User: The target is a bacteriophage protein from the Burkholderia cepacia complex.

Target sequence: MVMHRRVQRNATDDSLAVISGVMSYLGARFMRLIVELNGVDPTTGEDVCLSKCEAGEYGHDFLLHKINPVLDEGAARYGGRLDSLRALHVELAVSISSDDESFRPAFSLDARTISKLSAAGAAFDFDPYV

Starting minibinder: VRKRRKTKRRKKRKIEFQKEKLKYRIELMKELIKILAKNGILDTFYEALFKATIKKAEKISKDGDASFEEIQRLYILLIFAERVAIYLIEQQ

Computed backbone of the complex, before any changes:
């Protein structure tokens, strides 16, 4: 560039504004949560998704509010009761993917949710770093 | 048998999430191109390069048979394209 020094001084101020806008835009972080209830179709022997929930965010108490409806909806579709799910050998699977290297997910389950998982005979799988 | 099913499900989920990450980066690159063009930074060579990269990535993101490695290759390519865009800004 023929005018390198002058362009650098003015371009530094404009470049900082453009860089700031680009970095703010790129700072929007990818986040995807999937909670699914999977079972085995006793007729075909094939895996089946009985109920699923997806979200673009994750928070401390958020998971509990996703697990309970997924369990209830799965039961409603397949026998009407949680204990009917025992024949399907179900798994409650939680998958989270994020590009935030500081992401450190925590969660808790309450006694009622644990009782519901037990009634369904459900395995629990938590995979937060997909 | 149960362990095998869990492993297969996890592999499928891994591919699905990587496709979503790729799609997310495609949209970011599209917006980055708009920002660079609006600020007069984007010449025809780099515009063509970035658009060709997006086109390849979009094709893979829609391919039901794409492997994890193919998807990851395009994801990494978009990350490099983003670094080139930052370099172009710094040269102003």
């Amino acid at each position: 560039m023929v005018m390198h020094r002058r362009v650098q001084r003015n371009a530094t101020d404009d470049s900082l504004a453009v860089i700031s806008g680009v970095m703010s835009y790129l700072g929007a972080r990818f986040m995807r949560l999937i909670v699914e209830l999977n079972g085995v179709d006793p007729t075909t022997g094939e895996d089946v998704c009985l109920s699923k929930c997806e979200a673009g965010e994750y928070g401390h108490d958020f998971l509990l509010h996703k697990i309970n409806p997924v369990l209830d909806e799965g039961a409603a579709r397949y026998g009407g009761r949680l204990d009917s799910l025992r024949a399907l050998h179900v798994e409650l699977a939680v998958s989270i993917s994020s590009d935030d290297e500081s992401f450190r997910p925590a969660f808790s389950l309450d006694a009622r949710t644990i009782s519901k998982l037990s009634a369904a005979g459900a395995a629990f799988d938590f995979d937060p770093y997909v | 048998v149960r362990k095998r099913r869990k492993t297969k499900r996890r592999k499928k989920r891994k591919i699905e999430f990587q496709k979503e990450k790729l799609k997310y980066r495609i949209e970011l690159m599209k917006e980055l191109i708009k920002i660079l063009a609006k600020n007069g930074i984007l010449d025809t060579f780099y515009e063509a390069l970035f658009k060709a990269t997006i086109k390849k990535a979009e094709k893979i993101s829609k391919d039901g048979d794409a492997s994890f490695e193919e998807i990851q290759r395009l994801y990494i390519l978009l990350i490099f394209a983003e670094r080139v865009a930052i370099y172009l800004i710094e040269q102003q």

Advisor: Every structure and effect described here comes from computer prediction rather than measurement.

User: Would Q92A help or hurt the interaction with the target?

Advisor: Neither, by the prediction. Gln92, at the binder's C-terminal tip, only grazes target Val7 and Gln8, and alanine merely brushes target Ser15. The parent sequence, meaning the best so far, stays.

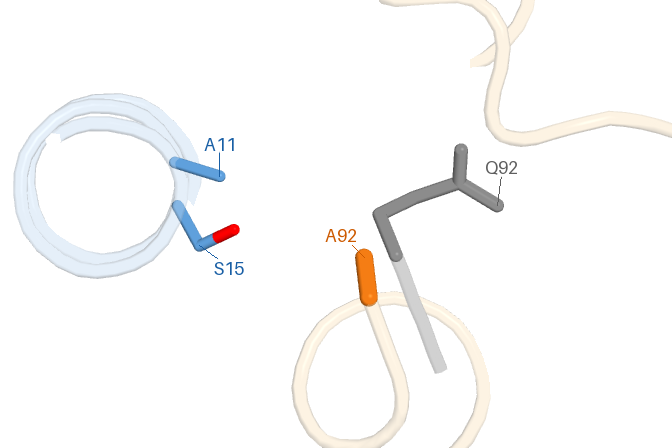
Q92A near target Ala11 and Ser15, with the old side chain gray, the new one orange and target residues blue. Here and below, any dashes link polar atoms that lie close in one sampled model; the text follows the consensus of the predictions, so the two can differ.

User: Is R13P/F17L/L32Q a tighter or a looser binder than the parent sequence?

Advisor: Looser, as modelled, so it is dropped. All three sit in binder helix 1. In the parent, Arg13 pairs with target Glu36, Phe17 lies against the target's sheet around Ile34, and Leu32 touches target Val22. The variant has no reliable docked structure. Proline may disrupt the helix, but the mutations' effects can't be separated.

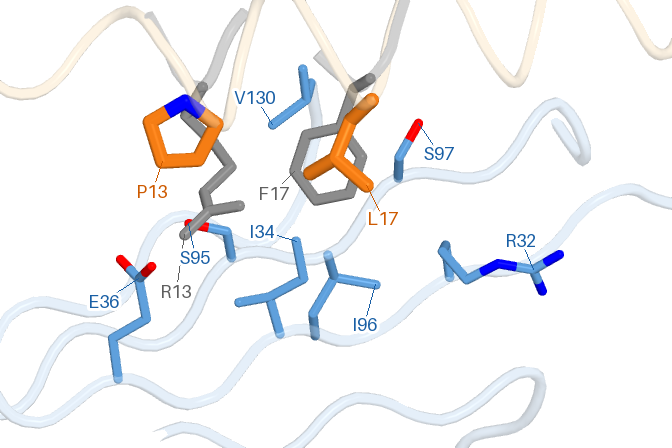
F17L and R13P with target Arg32, Ile34, Glu36 and Ser95.

User: Would R13L strengthen the binder's grip?

Advisor: No, predicted binding stays roughly where it was, and the parent stands. Leucine gives up the salt bridge to target Glu36 and only skims Ile34 and Ser95. Binder Arg9 takes over that bridge, and position 13 no longer puts a positive charge near target Lys52, which may offset the loss.

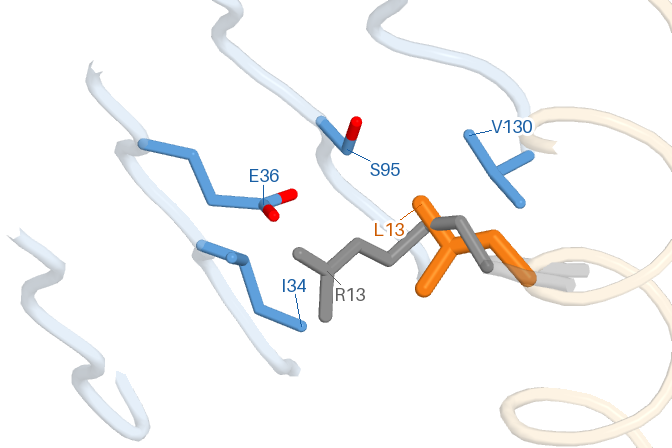
R13L with target Ile34, Glu36, Ser95 and Val130.

User: Is F17P bad news for binding?

Advisor: Yes, predicted binding suffers badly, and it is rejected. Phe17 nestles among target Arg32, Ile34, Ser95, Ile96, Ser97 and Val130, whereas the proline variant finds no convincing placement. Proline removes the aromatic ring and lacks the backbone NH a helix needs, so both packing and helix shape probably suffer.

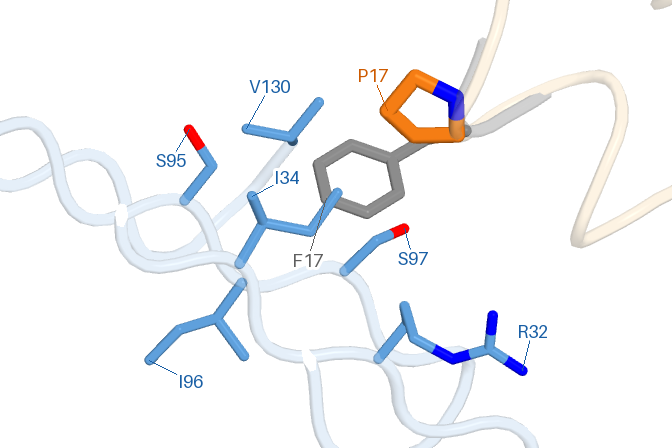
F17P laid onto the earlier design's pose, with target Arg32, Ile34, Ser97 and Val130.

User: True or false: Y24F strengthens binding.

Advisor: True, computed binding improves, and this becomes the parent sequence. The helix 1 ring still rests on the target loop of Ala28, Arg29 and Phe30, but loses its hydrogen bond to the Ala28 backbone. Perhaps that bond doesn't repay the cost of stripping water from the hydroxyl.

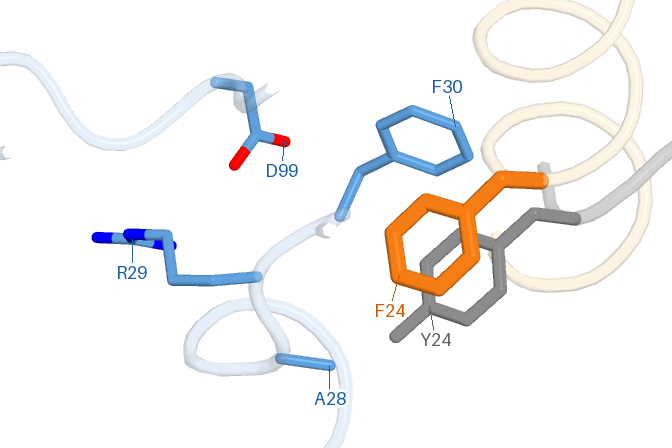
Y24F with target Ala28, Arg29, Phe30 and Asp99.

User: Can you tell me whether R13Y/Y46D/I86Q damages the interface?

Advisor: No, it likely benefits binding according to the model, and all three carry forward. Tyr13 keeps arginine's packing on target Ile34 and Ser95, and replaces the Glu36 salt bridge with packing and a hydrogen bond. In helix 3, Gln86 touches target Met23 as well as the Leu26 that isoleucine reached. Position 46, in helix 2, has no lasting target contact either way. Tyrosine plausibly suits this partly greasy, partly polar patch, though no mutation can take sole credit.

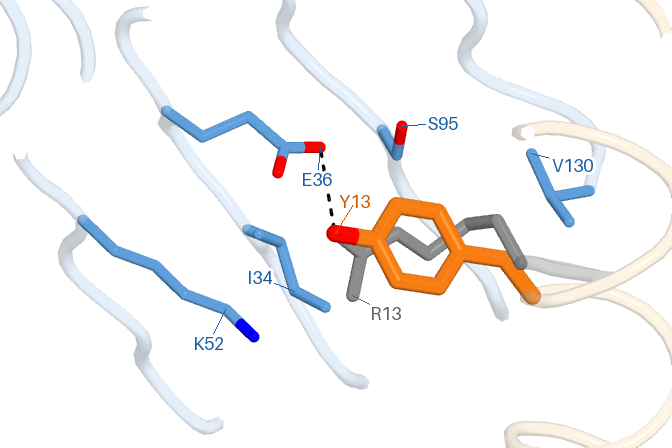
R13Y with target Ile34, Glu36, Lys52 and Ser95.

User: Does R5Y/K6H/R10Y help or hurt?

Advisor: It is predicted to hurt, and is discarded. Early in helix 1, Arg5, Lys6 and Arg10 form salt bridges with target Asp47, Asp125 and Asp127, respectively. Tyr5 makes only glancing contact, His6 hydrogen-bonds to Asp125 and Asp127, and Tyr10 leans on target Val130. Binder Lys8 picks up Asp47, but this acidic surface seems to prefer the fuller set of positive charges.

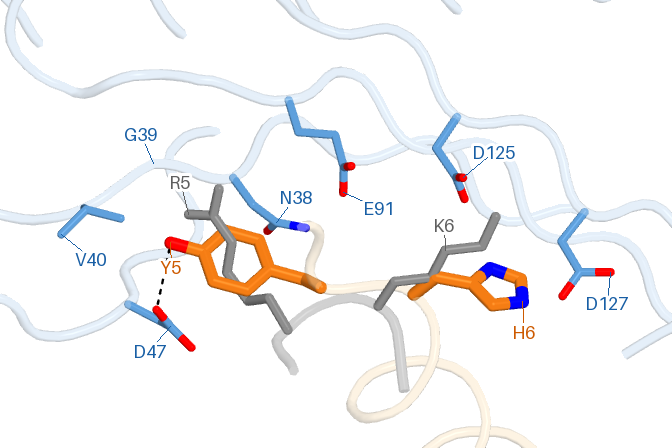
R5Y and K6H with target Asp47, Glu91, Asp125 and Asp127.

User: Is F17Y tighter or looser than the parent sequence?

Advisor: Much looser in the prediction, so Phe17 stays. Tyrosine keeps most of the ring's neighbours but loses target Ser95, and binder Glu20 loses its salt bridge to target Arg32. The site may have no room or partner for a hydroxyl, although these modest contact changes don't fully explain so large a drop.

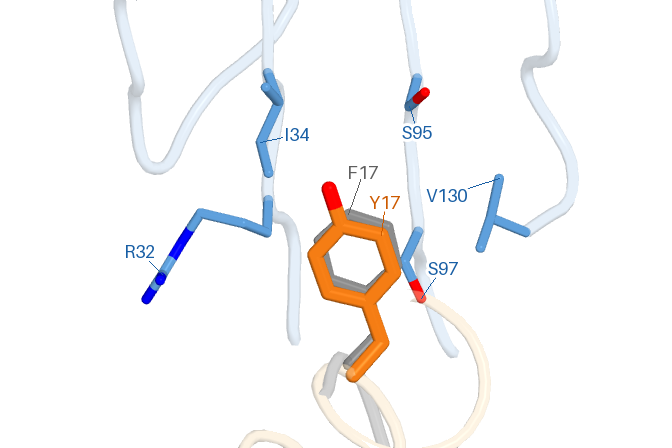
F17Y with target Arg32, Ile34, Ser95, Ser97 and Val130.

User: Would D43W strengthen the grip?

Advisor: No, modelled binding is about the same, and the parent is unchanged. Neither aspartate nor tryptophan in this binder loop touches the target consistently, so the big ring apparently has nothing to hold.

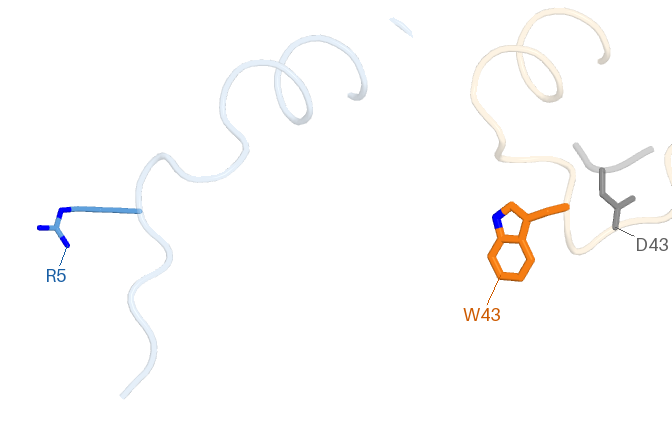
D43W with target Arg5.

User: Real talk, is R10H/E20R/Q86F bad news?

Advisor: Yes, binding is expected to suffer, so it isn't kept. His10 trades arginine's salt bridge to target Asp127 for a hydrogen bond and loses the bond to the target's Tyr129 backbone. Glu20, in helix 1, pairs with target Arg32; Arg20 instead puts like charges together, though it reaches target Glu54. Phe86 leaves target Met23 for Val22 and Tyr25 while keeping Leu26. Poorer charge matching is a plausible cause, but isn't isolated.

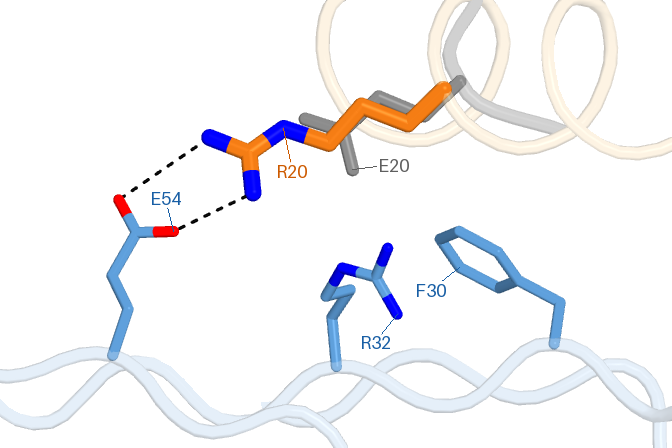
E20R with target Phe30, Arg32 and Glu54.

User: True or false: L32V strengthens binding.

Advisor: True, predicted binding improves, making this the new parent sequence. Leu32 in helix 1 rests on target Val22, whereas valine meets Tyr25 and Leu26 on the same target helix. The shorter side chain stays hydrophobic and may let the helices nest more comfortably.

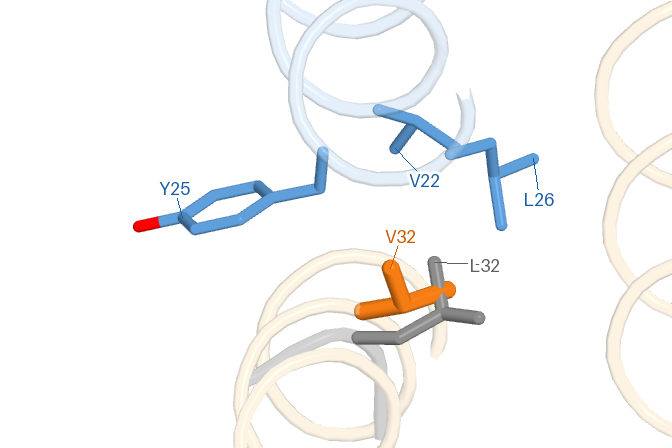
L32V with target Val22, Tyr25 and Leu26.

User: Could you tell me whether R25N/N39E/I41L damages the interface?

Advisor: Yes, computed binding likely suffers, and the parent stays. Asn25 in helix 1 escapes arginine's closeness to target Arg29 but forfeits its salt bridge to Asp99. At the helix's end, Glu39 moves from target Val18 to hydrogen-bond with Ser15, and Leu41 in the following loop loses a faint Val18 contact. The binder shifts and its Phe17 leaves target Ile34 and Ser95, which may be the real cost.

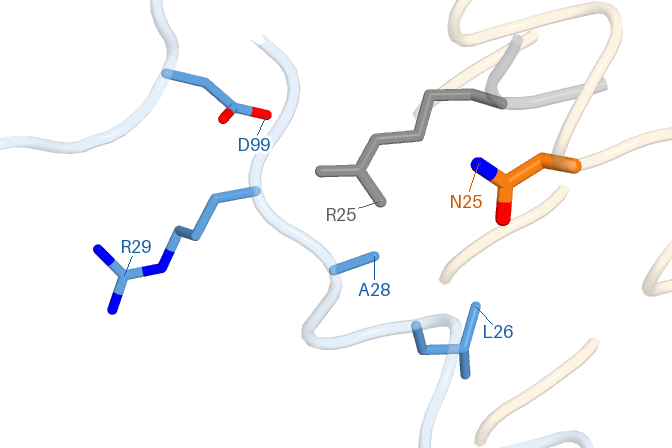
R25N with target Leu26, Ala28, Arg29 and Asp99.

User: Would F17P/V32L/Q86K help or hurt?

Advisor: Hurt, and severely, in the model, so it is set aside. The parent has Phe17 on the target's sheet, and Val32 and Gln86 on the target helix around Leu26, but the variant cannot be placed with confidence. F17P was very damaging alone and could suffice here, while V32L undoes an earlier gain. Lysine's share is unknown.

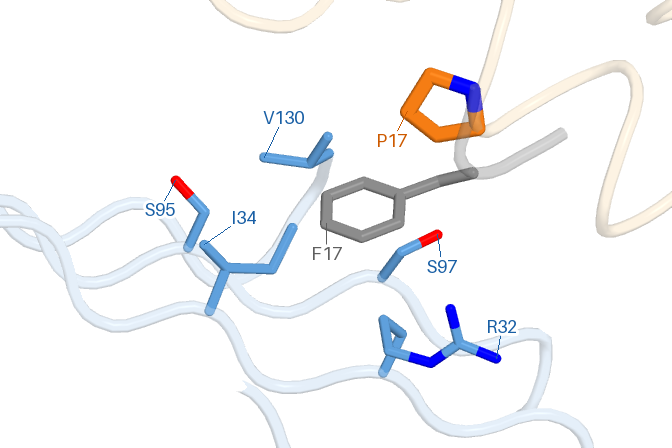
F17P with target Arg32, Ile34, Ser95, Ser97 and Val130.

User: Is Y13F/F17I/L42N tighter or looser?

Advisor: It is predicted to be far looser, and is rejected. Phe13 keeps target Ile34 and Ser95 but lacks the hydroxyl that bonded to Glu36. Ile17 loses Ile34 and Ser95 and touches target Phe30 instead, suggesting that a branched side chain cannot replace the flat ring. Loop position 42 has no stable target contact before or after. Either aromatic replacement could contribute.

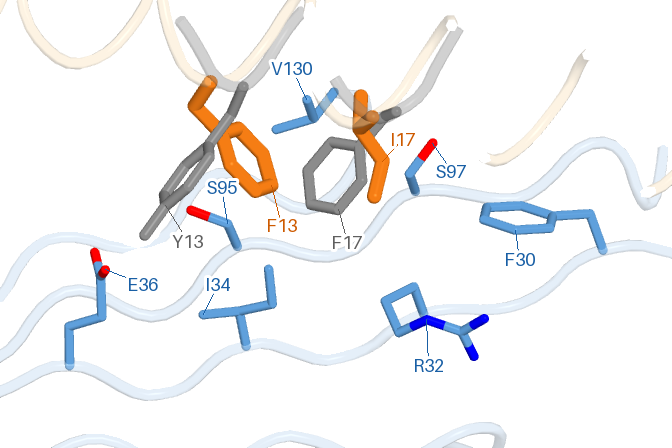
F17I and Y13F with target Phe30, Ile34, Glu36 and Ser95.

User: Would F24W/N39L/G40D strengthen the grip?

Advisor: No, it weakens the modelled grip, and the parent holds. Trp24 touches the same target loop as phenylalanine, Leu39 swaps target Val18 for Ser15 and Ile19, and loop position 40 still doesn't engage the target. Binder Leu28, Val32 and Gln86 lose target Ala28, Tyr25 and Met23, respectively. The bulkier ring may disturb nearby packing, or losing glycine may strain the binder's loop.

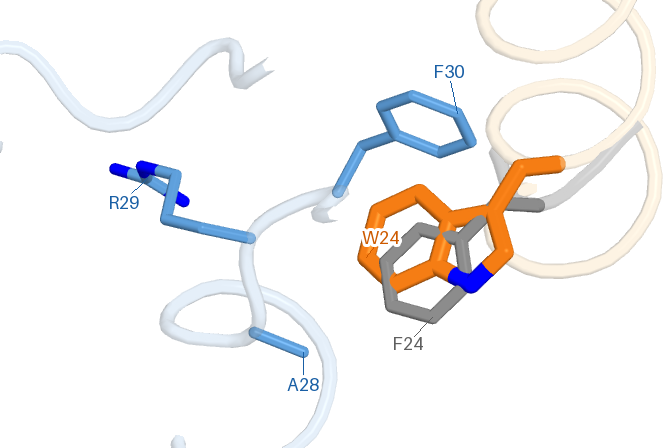
F24W with target Ala28, Arg29 and Phe30.

User: Is K21S/F24D/Q86I bad news for binding?

Advisor: Yes, predicted binding falls sharply, so it is dropped. Lys21 in helix 1 packs on target Phe30 and hydrogen-bonds to Ser97, whereas serine hardly reaches the surface. Asp24 keeps only Phe30 of the target loop, and binder Phe17 slips off target Ile34 and Ser95. Ile86 has the same partners as glutamine, so the likelier cause is shrinking the side chains around Phe30 and placing a charge there.

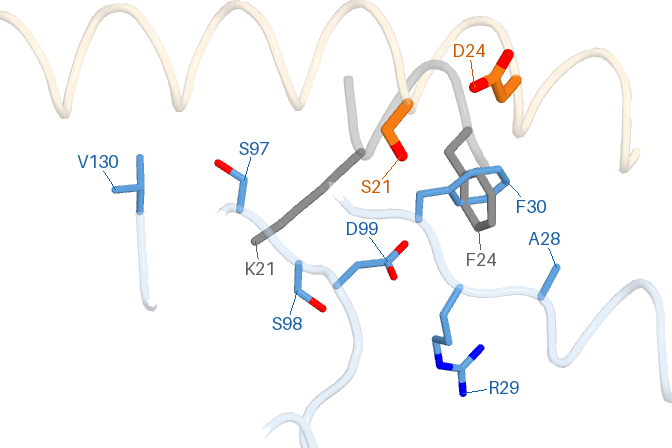
K21S and F24D with target Ala28, Arg29, Phe30 and Ser97.

User: Which design comes out best?

Advisor: The one carrying R13Y/Y24F/L32V/Y46D/I86Q, which has a confidently modelled interface and is predicted to bind far better than the start.

Final sequence: VRKRRKTKRRKKYKIEFQKEKLKFRIELMKEVIKILAKNGILDTFDEALFKATIKKAEKISKDGDASFEEIQRLYILLIFAERVAQYLIEQQ

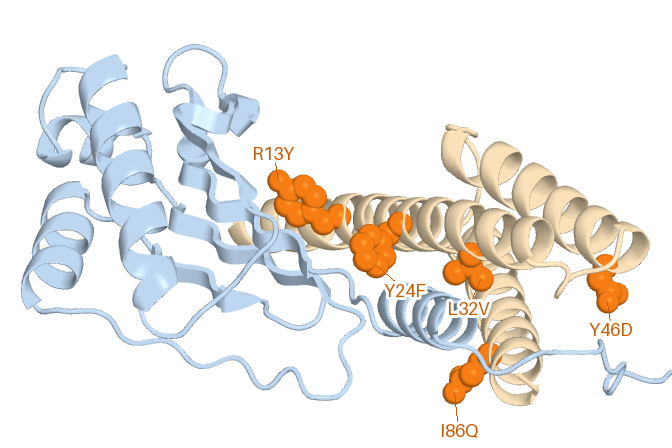
The whole final complex, with the target pale blue, the binder pale orange and side chains that differ from the start as orange spheres.

User: What does this target want from a binder?

Advisor: The predictions favor a long helix with phenylalanine at binder position 17, against target Arg32, Ile34, Ser95, Ser97 and Val130. Every variant that replaces it fares worse, even tyrosine alone. They also favor phenylalanine at 24 on the target loop around Phe30, and a compact valine at 32 against target Tyr25 and Leu26. Binder Ile35, Gln86 and Ile89 cover more of that target helix. Position 13 is more forgiving, with tyrosine offering both packing and a hydrogen bond to target Glu36.

The evidence on charge comes from combined mutations, but it favors positive residues at binder positions 5, 6 and 10, which join Arg9 in facing target Asp47, Glu91, Asp125 and Asp127. It also supports keeping binder Glu20 near target Arg32, Lys21 by Ser97 and Arg25 by Asp99.

The models argue against proline within helix 1, a hydroxyl on the ring at 17 or 24, and probably a small charged residue at 24. The changes tried at binder positions 43 and 92, at the margins of the interface, bring no predicted gain.